Q: The target is a cytidyltransferase-like domain-containing protein from the Parcubacteria group: MNNKIRKRRTKVLVFGTFDLLHKGHIYFLKQARKFGDTLIAIVARDSSAMDLKNRKPRHGERARLAAVRGIPGVSKTFLGDKILGSYSVLKKLQPDTICFGYDQYGLETDLRARMETGELPRIKIIRLKAYKPEKFKTSIVAKYRDQ

The starting minibinder is: MPTYLPLRDEDGEVVGTIELDDDGELHLIPKEKYSPSFVKKLEKKAKKADKKYDKIEKKFEKGEIDVDEAIERDEEVSKEERSQ

Predicted structure:
Amino acid sequence: MNNKIRKRRTKVLVFGTFDLLHKGHIYFLKQARKFGDTLIAIVARDSSAMDLKNRKPRHGERARLAAVRGIPGVSKTFLGDKILGSYSVLKKLQPDTICFGYDQYGLETDLRARMETGELPRIKIIRLKAYKPEKFKTSIVAKYRDQ
Amino acid sequence: MPTYLPLRDEDGEVVGTIELDDDGELHLIPKEKYSPSFVKKLEKKAKKADKKYDKIEKKFEKGEIDVDEAIERDEEVSKEERSQ
């Protein structure tokens, strides 16, 4: 009985490859977290990143998933769908809000179109502002990255 | 005080830490920068956390828990792993 009643927490979802984590990724995740009680990060599979960008990520999908999962403010991570464009992850996870970075216009446009046709449920979409480089101190962190 | 998290490779082995300071600066530090005793402690915590994450994932994929419970359980594991 004690745990049968659950408080509903809103879910915000983001997509990304999250290869070679840097302050820009942290800024993006922190901004997205403000739009919900929990943050889900969908980490692109190696195969999906190859199909979309014509290059392999520097770190494998499991390492990238584990790194994002460890960032404070990230509630849970999932690997993306095996079939690019199926959006089964959205149907399964039912987020209240999706946040996109400025460089994800293609994905945002496709999702909006599918919501307009009724193929996907209506989900609130927020477009986040770009990270400002003057706040980024990359030199020491990049020195210790495993590249 | 920075937050320390294990940095894992593709096989799940600890190769260093993710340090997030109060300003949100992210530092990836290789394990060779730490004492062997600190690395052993970090590896033990990472292994314990990984077993818990794996159990949560399997239960979610089998339908034994829903996504909201999977999120709550993952949050608890991550909080434990970040604690000293």
């Amino acid at each position: 009985m004690n745990n049968k009643i659950r408080k509903r927490r809103t879910k915000v979802l983001v997509f990304g490859t999250f290869d070679l984590l840097h302050k820009g990724h942290i800024y993006f995740l922190k901004q997205a977290r403000k739009f919900g009680d929990t943050l889900i990060a969908i980490v692109a599979r190696d195969s999906s990143a190859m199909d979309l960008k014509n290059r392999k990520p520097r770190h494998g999908e499991r390492a990238r998933l584990a790194a994002v999962r460890g960032i404070p403010g990230v509630s849970k991570t999932f690997l993306g769908d095996k079939i690019l464009g199926s959006y089964s992850v959205l149907k399964k996870l039912q987020p209240d809000t999706i946040c996109f970075g400025y460089d994800q216009y293609g994905l945002e446009t496709d999702l909006r179109a599918r919501m307009e046709t009724g193929e996907l449920p209506r989900i609130k979409i927020i477009r986040l502002k770009a990270y400002k480089p003057e706040k980024f101190k990359t030199s020491i962190v990049a020195k210790y990255r495993d590249q | 005080m920075p937050t320390y998290l294990p940095l894992r490779d593709e096989d799940g082995e600890v190769v260093g830490t993710i340090e997030l300071d109060d300003d949100g600066e992210l530092h990836l530090i290789p394990k060779e920068k730490y004492s062997p005793s600190f690395v052993k402690k970090l590896e033990k915590k990472a292994k314990k956390a990984d077993k818990k994450y794996d159990k949560i994932e399997k239960k979610f994929e089998k339908g034994e828990i829903d996504v909201d419970e999977a999120i709550e359980r993952d949050e608890e594991v991550s909080k434990e792993e970040r604690s000293q």

A: Every structure and binding outcome here comes from computation, and none has been measured.

Q: Is binding lost with the binder edits E25W and I56E?

A: Yes, predicted binding declines, so the starting design remains the baseline. On the binder's third strand, Glu25 forms a salt bridge with target Lys23, whereas neutral tryptophan can only rest against it. Position 56 makes no lasting contact either way. Binder Glu10 also loses its hold on target Gly60 and Arg62.

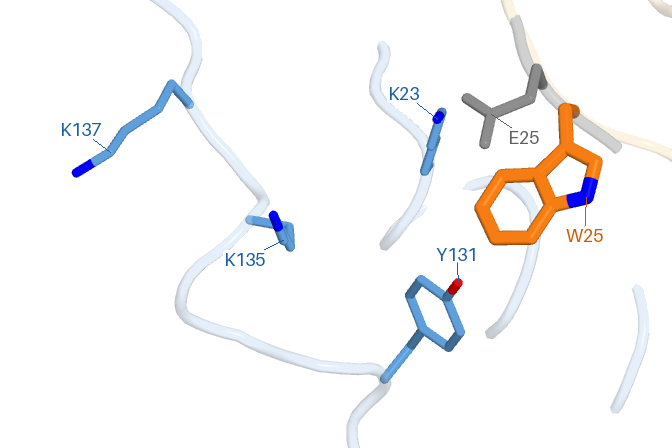
E25W is shown near target Lys23, with the old side chain gray, the new one orange and target residues blue. Each close-up shows one of several predicted models, with close polar atoms joined by dashes; a bond that most other predictions lack is treated as absent in the text.

Q: Will D23E and E75L let the binder engage the target more strongly?

A: No, less strongly, the prediction says. Leucine in the second helix still touches target Ser75 but gives up Glu75's hydrogen bond to it and salt bridge to target Arg9, a plausible cost. Loop position 23 goes from grazing target Lys23 to no stable contact.

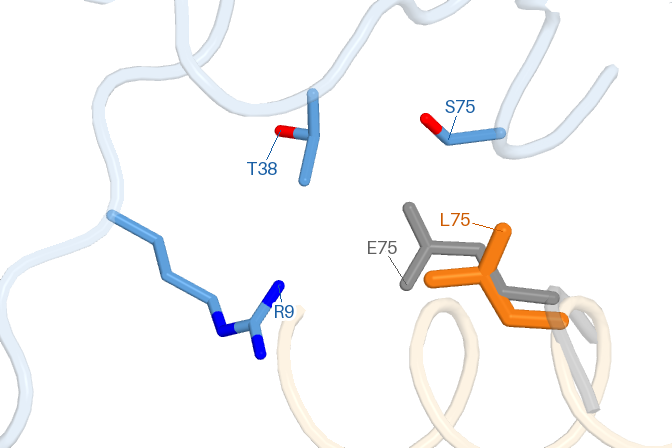
E75L is shown with target Arg9, Thr38 and Ser75.

Q: How would you describe the impact of L26F and V67M on binding?

A: Strongly negative, by prediction. On the third strand, Phe26 keeps leucine's contact with target Ile26 and adds His22 and Lys23. In the second helix, Met67 reaches target Phe78 as well as Leu93. The binder's Glu10 loop rearranges, but these contacts don't readily explain the drop.

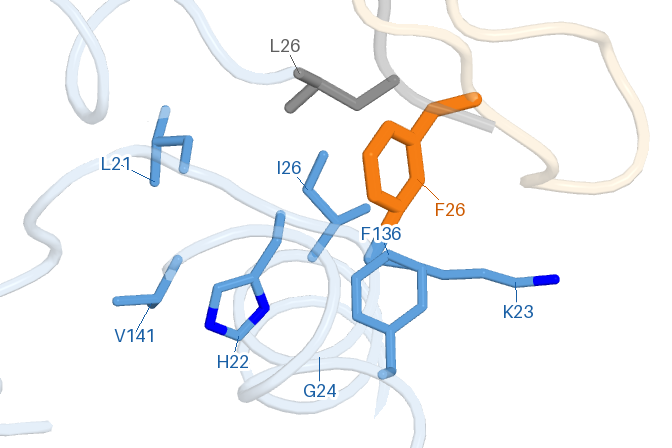
L26F is shown with target His22, Lys23 and Ile26.

Q: Would E69Y and I71T leave the binder binding any differently from the baseline?

A: Yes, it is expected to bind far more weakly, and no reliable pose emerges. Both sit in the second helix. Glu69 has no lasting contact, but Ile71 nestles among target Lys11, Thr38, Ile40 and Lys76. Smaller, polar threonine probably fills that spot poorly, though the edits aren't tested separately.

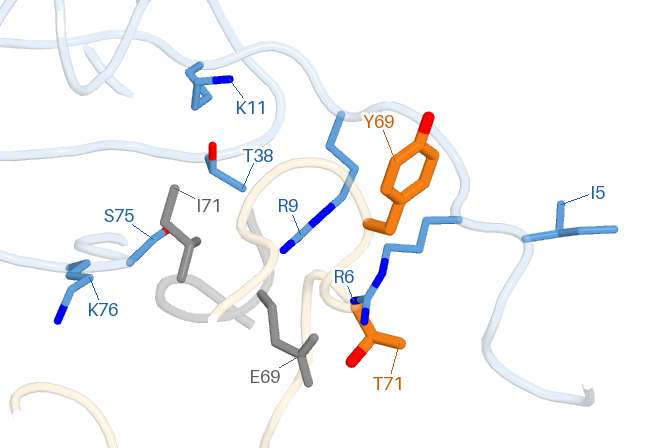
I71T and E69Y, laid onto the earlier design's pose, are shown near target Lys11, Thr38 and Lys76.

Q: Do L26F and E72D improve complementarity at the interface?

A: No, modelled binding worsens greatly. Asp72 in the second helix forms a salt bridge with target Arg9, which glutamate only brushes, but the pose shifts and Phe26 trades target Ile26 for His22. Phenylalanine here has fared badly with two different partners, suggesting that the ring fits poorly.

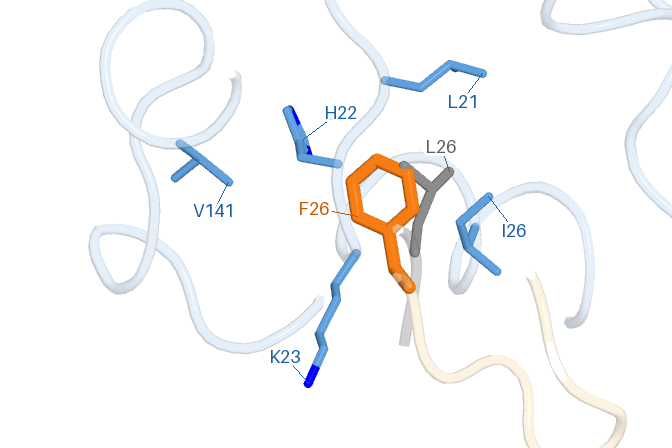
L26F is shown with target Leu21, His22 and Ile26.

Q: Is binding lost with E10Y and F60K?

A: Yes, predicted binding falls sharply. Tyr10 hydrogen-bonds to target Asp46, replacing glutamate's bonds to the backbone of target Arg62 and Ala63. In the first helix, Phe60 lies against target Phe78 and Lys92, while lysine scarcely reaches Phe78. Putting a positive charge in place of that ring probably suits neither neighbour.

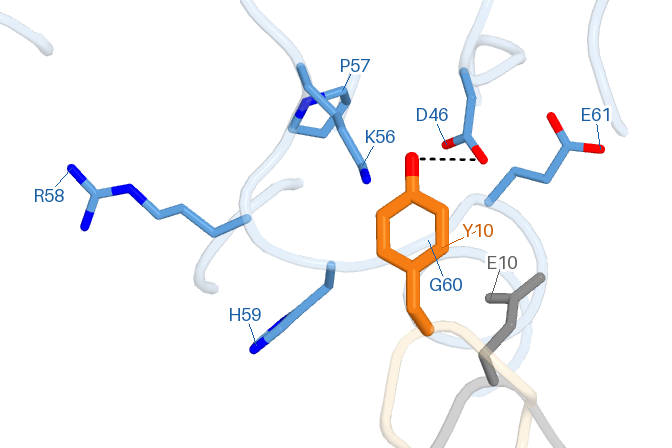
E10Y is shown with target Asp46, His59 and Gly60.

Q: Will E10K and L42Y let the binder engage the target more strongly?

A: Yes, more strongly in the prediction, and this mutant becomes the baseline. Lys10 gives up glutamate's bonds to target Arg62 and Ala63, leans on His59 and makes a backbone-to-backbone hydrogen bond with Gly60. Position 42, in the first helix, stays off the interface. Binder Thr3 also gains target Pro72, and binder Leu20 gains target Ile26. The binder may simply seat better, but neither edit can be credited alone.

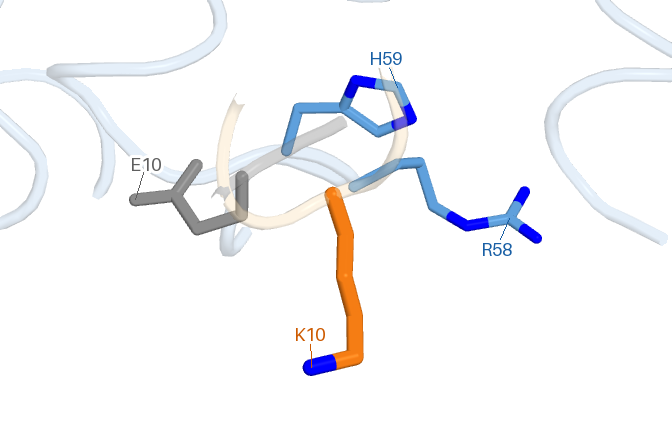
E10K is shown near target Arg58 and His59, with the old binder laid onto the new pose.

Q: How would you describe the impact of V14L and T17I on binding?

A: Positive, by prediction, so both join the baseline. Neither loop position 14 nor strand position 17 holds the target, before or after, so the effect is presumably indirect. Along the first strand, binder Leu5, Pro6 and Leu7 gain target Ile71, Ala66 and His59 respectively, while binder Arg8 leaves the like-charged target Arg69 and Lys10 leaves His59.

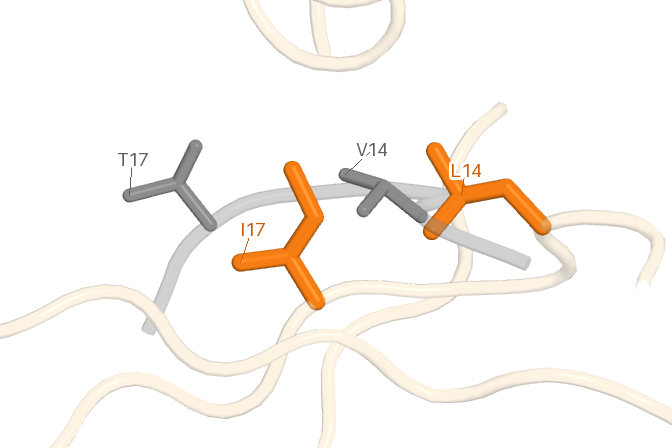
V14L and T17I are shown with no target residue close enough to draw.

Q: Would L26A and D74M leave the binder binding any differently from the baseline?

A: Yes, far more weakly, according to the model. Binder Leu26 now rests on target Leu21, His22 and Ile26, and little alanine only skims Leu21. In the second helix, Met74 touches target Lys76 and Phe78 but forfeits Asp74's salt bridge to Lys76. Either loss could matter.

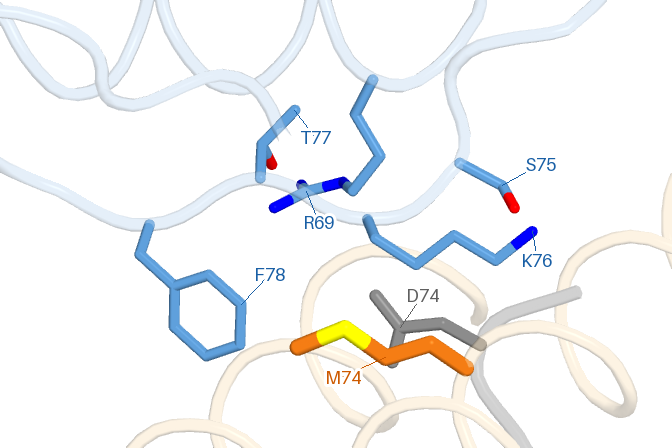
D74M is shown with target Lys76 and Phe78.

Q: Do D74V and E75V improve complementarity at the interface?

A: No, computed binding is much worse, with no trustworthy pose. Valines cannot make the acids' salt bridges to target Lys76 and Arg9, and their branched shape is unfavorable in a helix, so both pairing and fold may suffer.

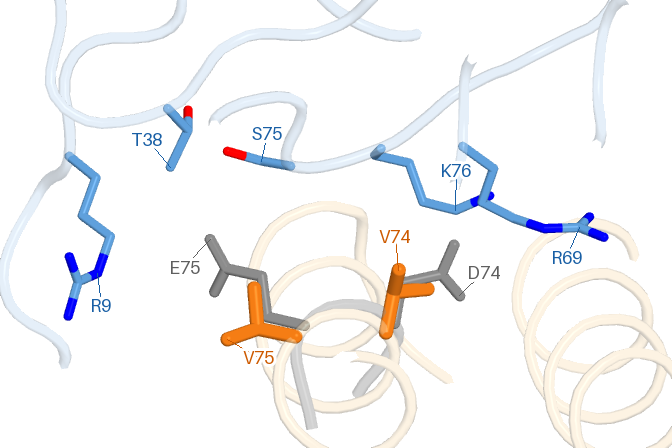
D74V and E75V are shown near target Arg9, Ser75 and Lys76.

Q: Is binding lost with L7T and D68Q?

A: No, predicted binding is preserved, though the baseline stays unchanged. Thr7 drops leucine's contact with target His59. In the second helix, Gln68 exchanges aspartate's salt bridge to target Lys11 for hydrogen bonds to the backbone of target Lys7 and Arg9. New salt bridges, from binder Glu61 to target Lys92 and binder Glu69 to target Arg6, may help compensate.

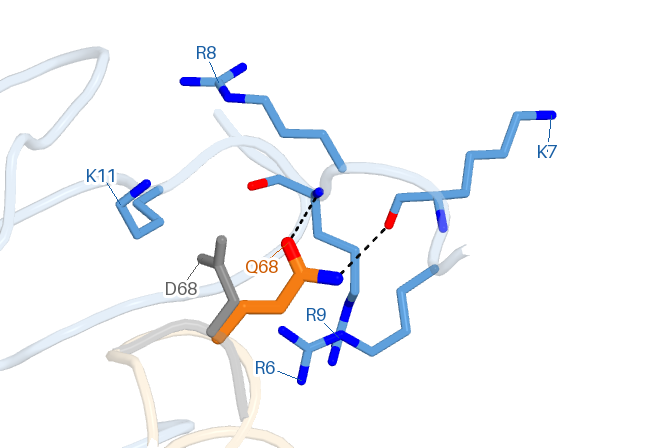
D68Q is shown with target Lys7, Arg9 and Lys11.

Q: Will R8M and D74M let the binder engage the target more strongly?

A: No, the prediction is for much weaker binding. First-strand position 8 hardly meets the target as either residue. Met74 again sacrifices the salt bridge to target Lys76, and binder Glu75 pairs with that lysine while leaving target Ser75. This points toward position 74 as the likelier cause.

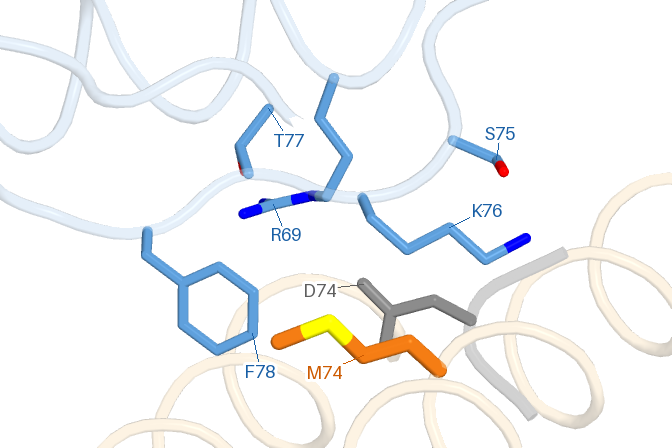
D74M is shown with target Ser75, Lys76 and Phe78.

Q: How would you describe the impact of P6L and F60N on binding?

A: Heavily negative in the model. Leu6 loses proline's contact with target Ala66. Binder Phe60 covers target Phe78, Lys92 and Leu93, whereas small, polar asparagine only grazes the first two. As with lysine, the loss of a broad nonpolar surface probably contributes.

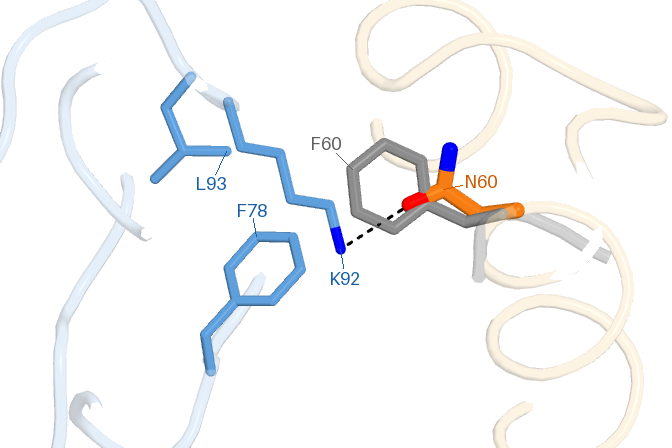
F60N is shown with target Phe78, Lys92 and Leu93.

Q: Would L5W and Y53Q leave the binder binding any differently from the baseline?

A: Yes, predicted binding is far weaker. Trp5 keeps target Gly70 and Ile71, adds Pro72 and hydrogen-bonds to the Ala67 backbone. In the first helix, Gln53 lies against target Arg69, as tyrosine does, and adds a hydrogen bond. Yet binder Pro6 and Leu7 lose their contacts, perhaps displaced by the bulky tryptophan, and binder Glu57 loses its salt bridge to target Arg62.

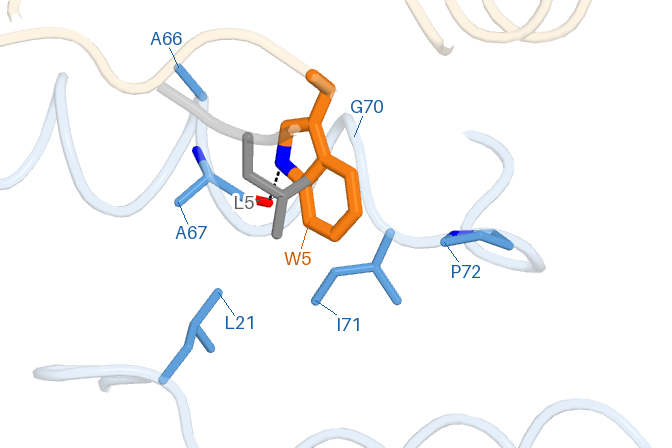
L5W is shown with target Ala67, Gly70, Ile71 and Pro72.

Q: Do L26W and E57D improve complementarity at the interface?

A: No, modelled binding deteriorates badly. Trp26 keeps target His22 and gains Lys23 but abandons Leu21 and Ile26. Shorter Asp57, in the first helix, pairs with target Lys76 instead of Arg62. With smaller and larger replacements all in poorer mutants, leucine seems the best fit tried at position 26.

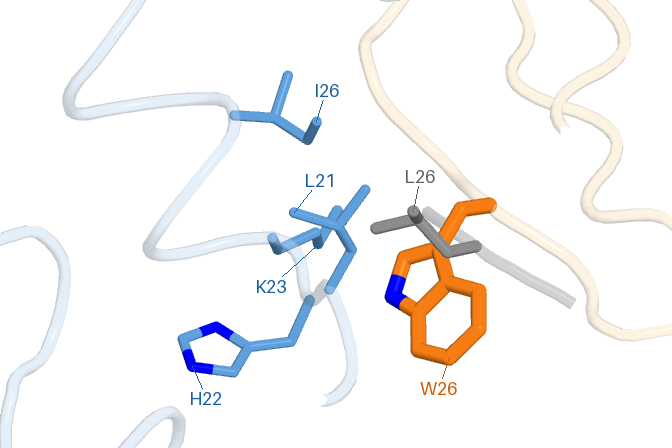
L26W is shown with target Leu21, His22, Lys23 and Ile26.

Q: Is binding lost with V67I and D74W?

A: Yes, predicted binding drops steeply. Ile67 keeps target Leu93 but loses valine's contact with Lys11. Trp74, like methionine, reaches target Phe78 at the expense of the Lys76 salt bridge, and binder Phe60 comes off Phe78. Extra nonpolar contact apparently cannot replace the charge.

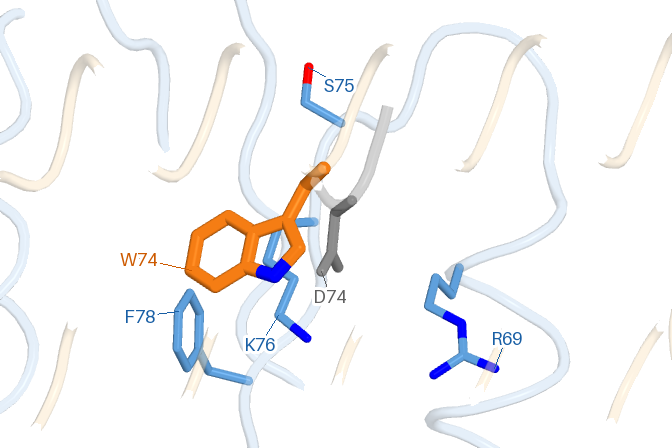
D74W is shown with target Lys76 and Phe78.

Q: Will L20K and R82D let the binder engage the target more strongly?

A: No, far less strongly by prediction, and the pose becomes unreliable. Lysine puts a charge where second-strand Leu20 meets nonpolar target Ile26. Near the end of the second helix, aspartate cannot donate Arg82's hydrogen bond to the backbone of target Gly70. Either could be responsible.

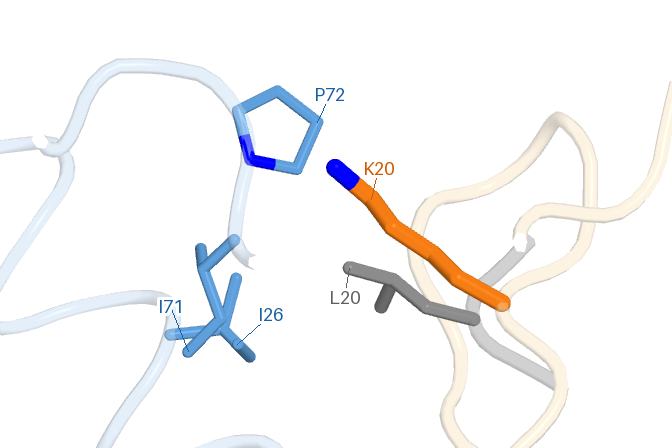
L20K is shown near target Ile26, Ile71 and Pro72.

Q: Which design comes out best overall?

A: The baseline carrying E10K, V14L, T17I and L42Y, which has a confidently modelled interface and is predicted to bind far better than the start: MPTYLPLRDKDGELVGIIELDDDGELHLIPKEKYSPSFVKKYEKKAKKADKKYDKIEKKFEKGEIDVDEAIERDEEVSKEERSQ

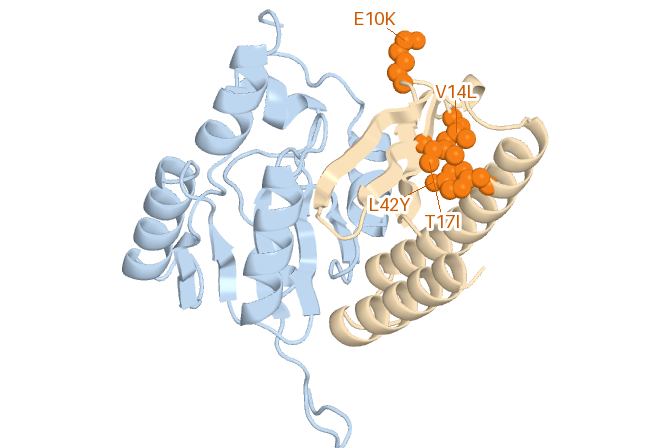
The final complex is shown with the target pale blue, the binder pale orange and side chains that differ from the start as orange spheres.

Q: What does this target want from a binder?

A: The predictions favor acids facing its basic residues and well-sized nonpolar side chains between them, although paired edits make each position's share an inference. Among the acids, binder Asp74 against target Lys76 has the most support, followed by Glu75 against Arg9, with Glu25 against Lys23 and Glu57 against Arg62 also favored. Position 68 appears to tolerate a neutral hydrogen-bonding residue.

For packing, they favor binder Phe60 over target Phe78 and Leu93, Ile71 beside target Thr38 and Ile40, and leucines at 20 and 26 against target Ile26. They also favor binder Leu5 and Pro6 lying along target Ala66, Gly70 and Ile71, and edits away from the interface may help seat that strand.

They argue against trading those acids for greasy residues, making the nonpolar anchors polar, and placing large rings at positions 5 or 26, even when doing so adds contacts.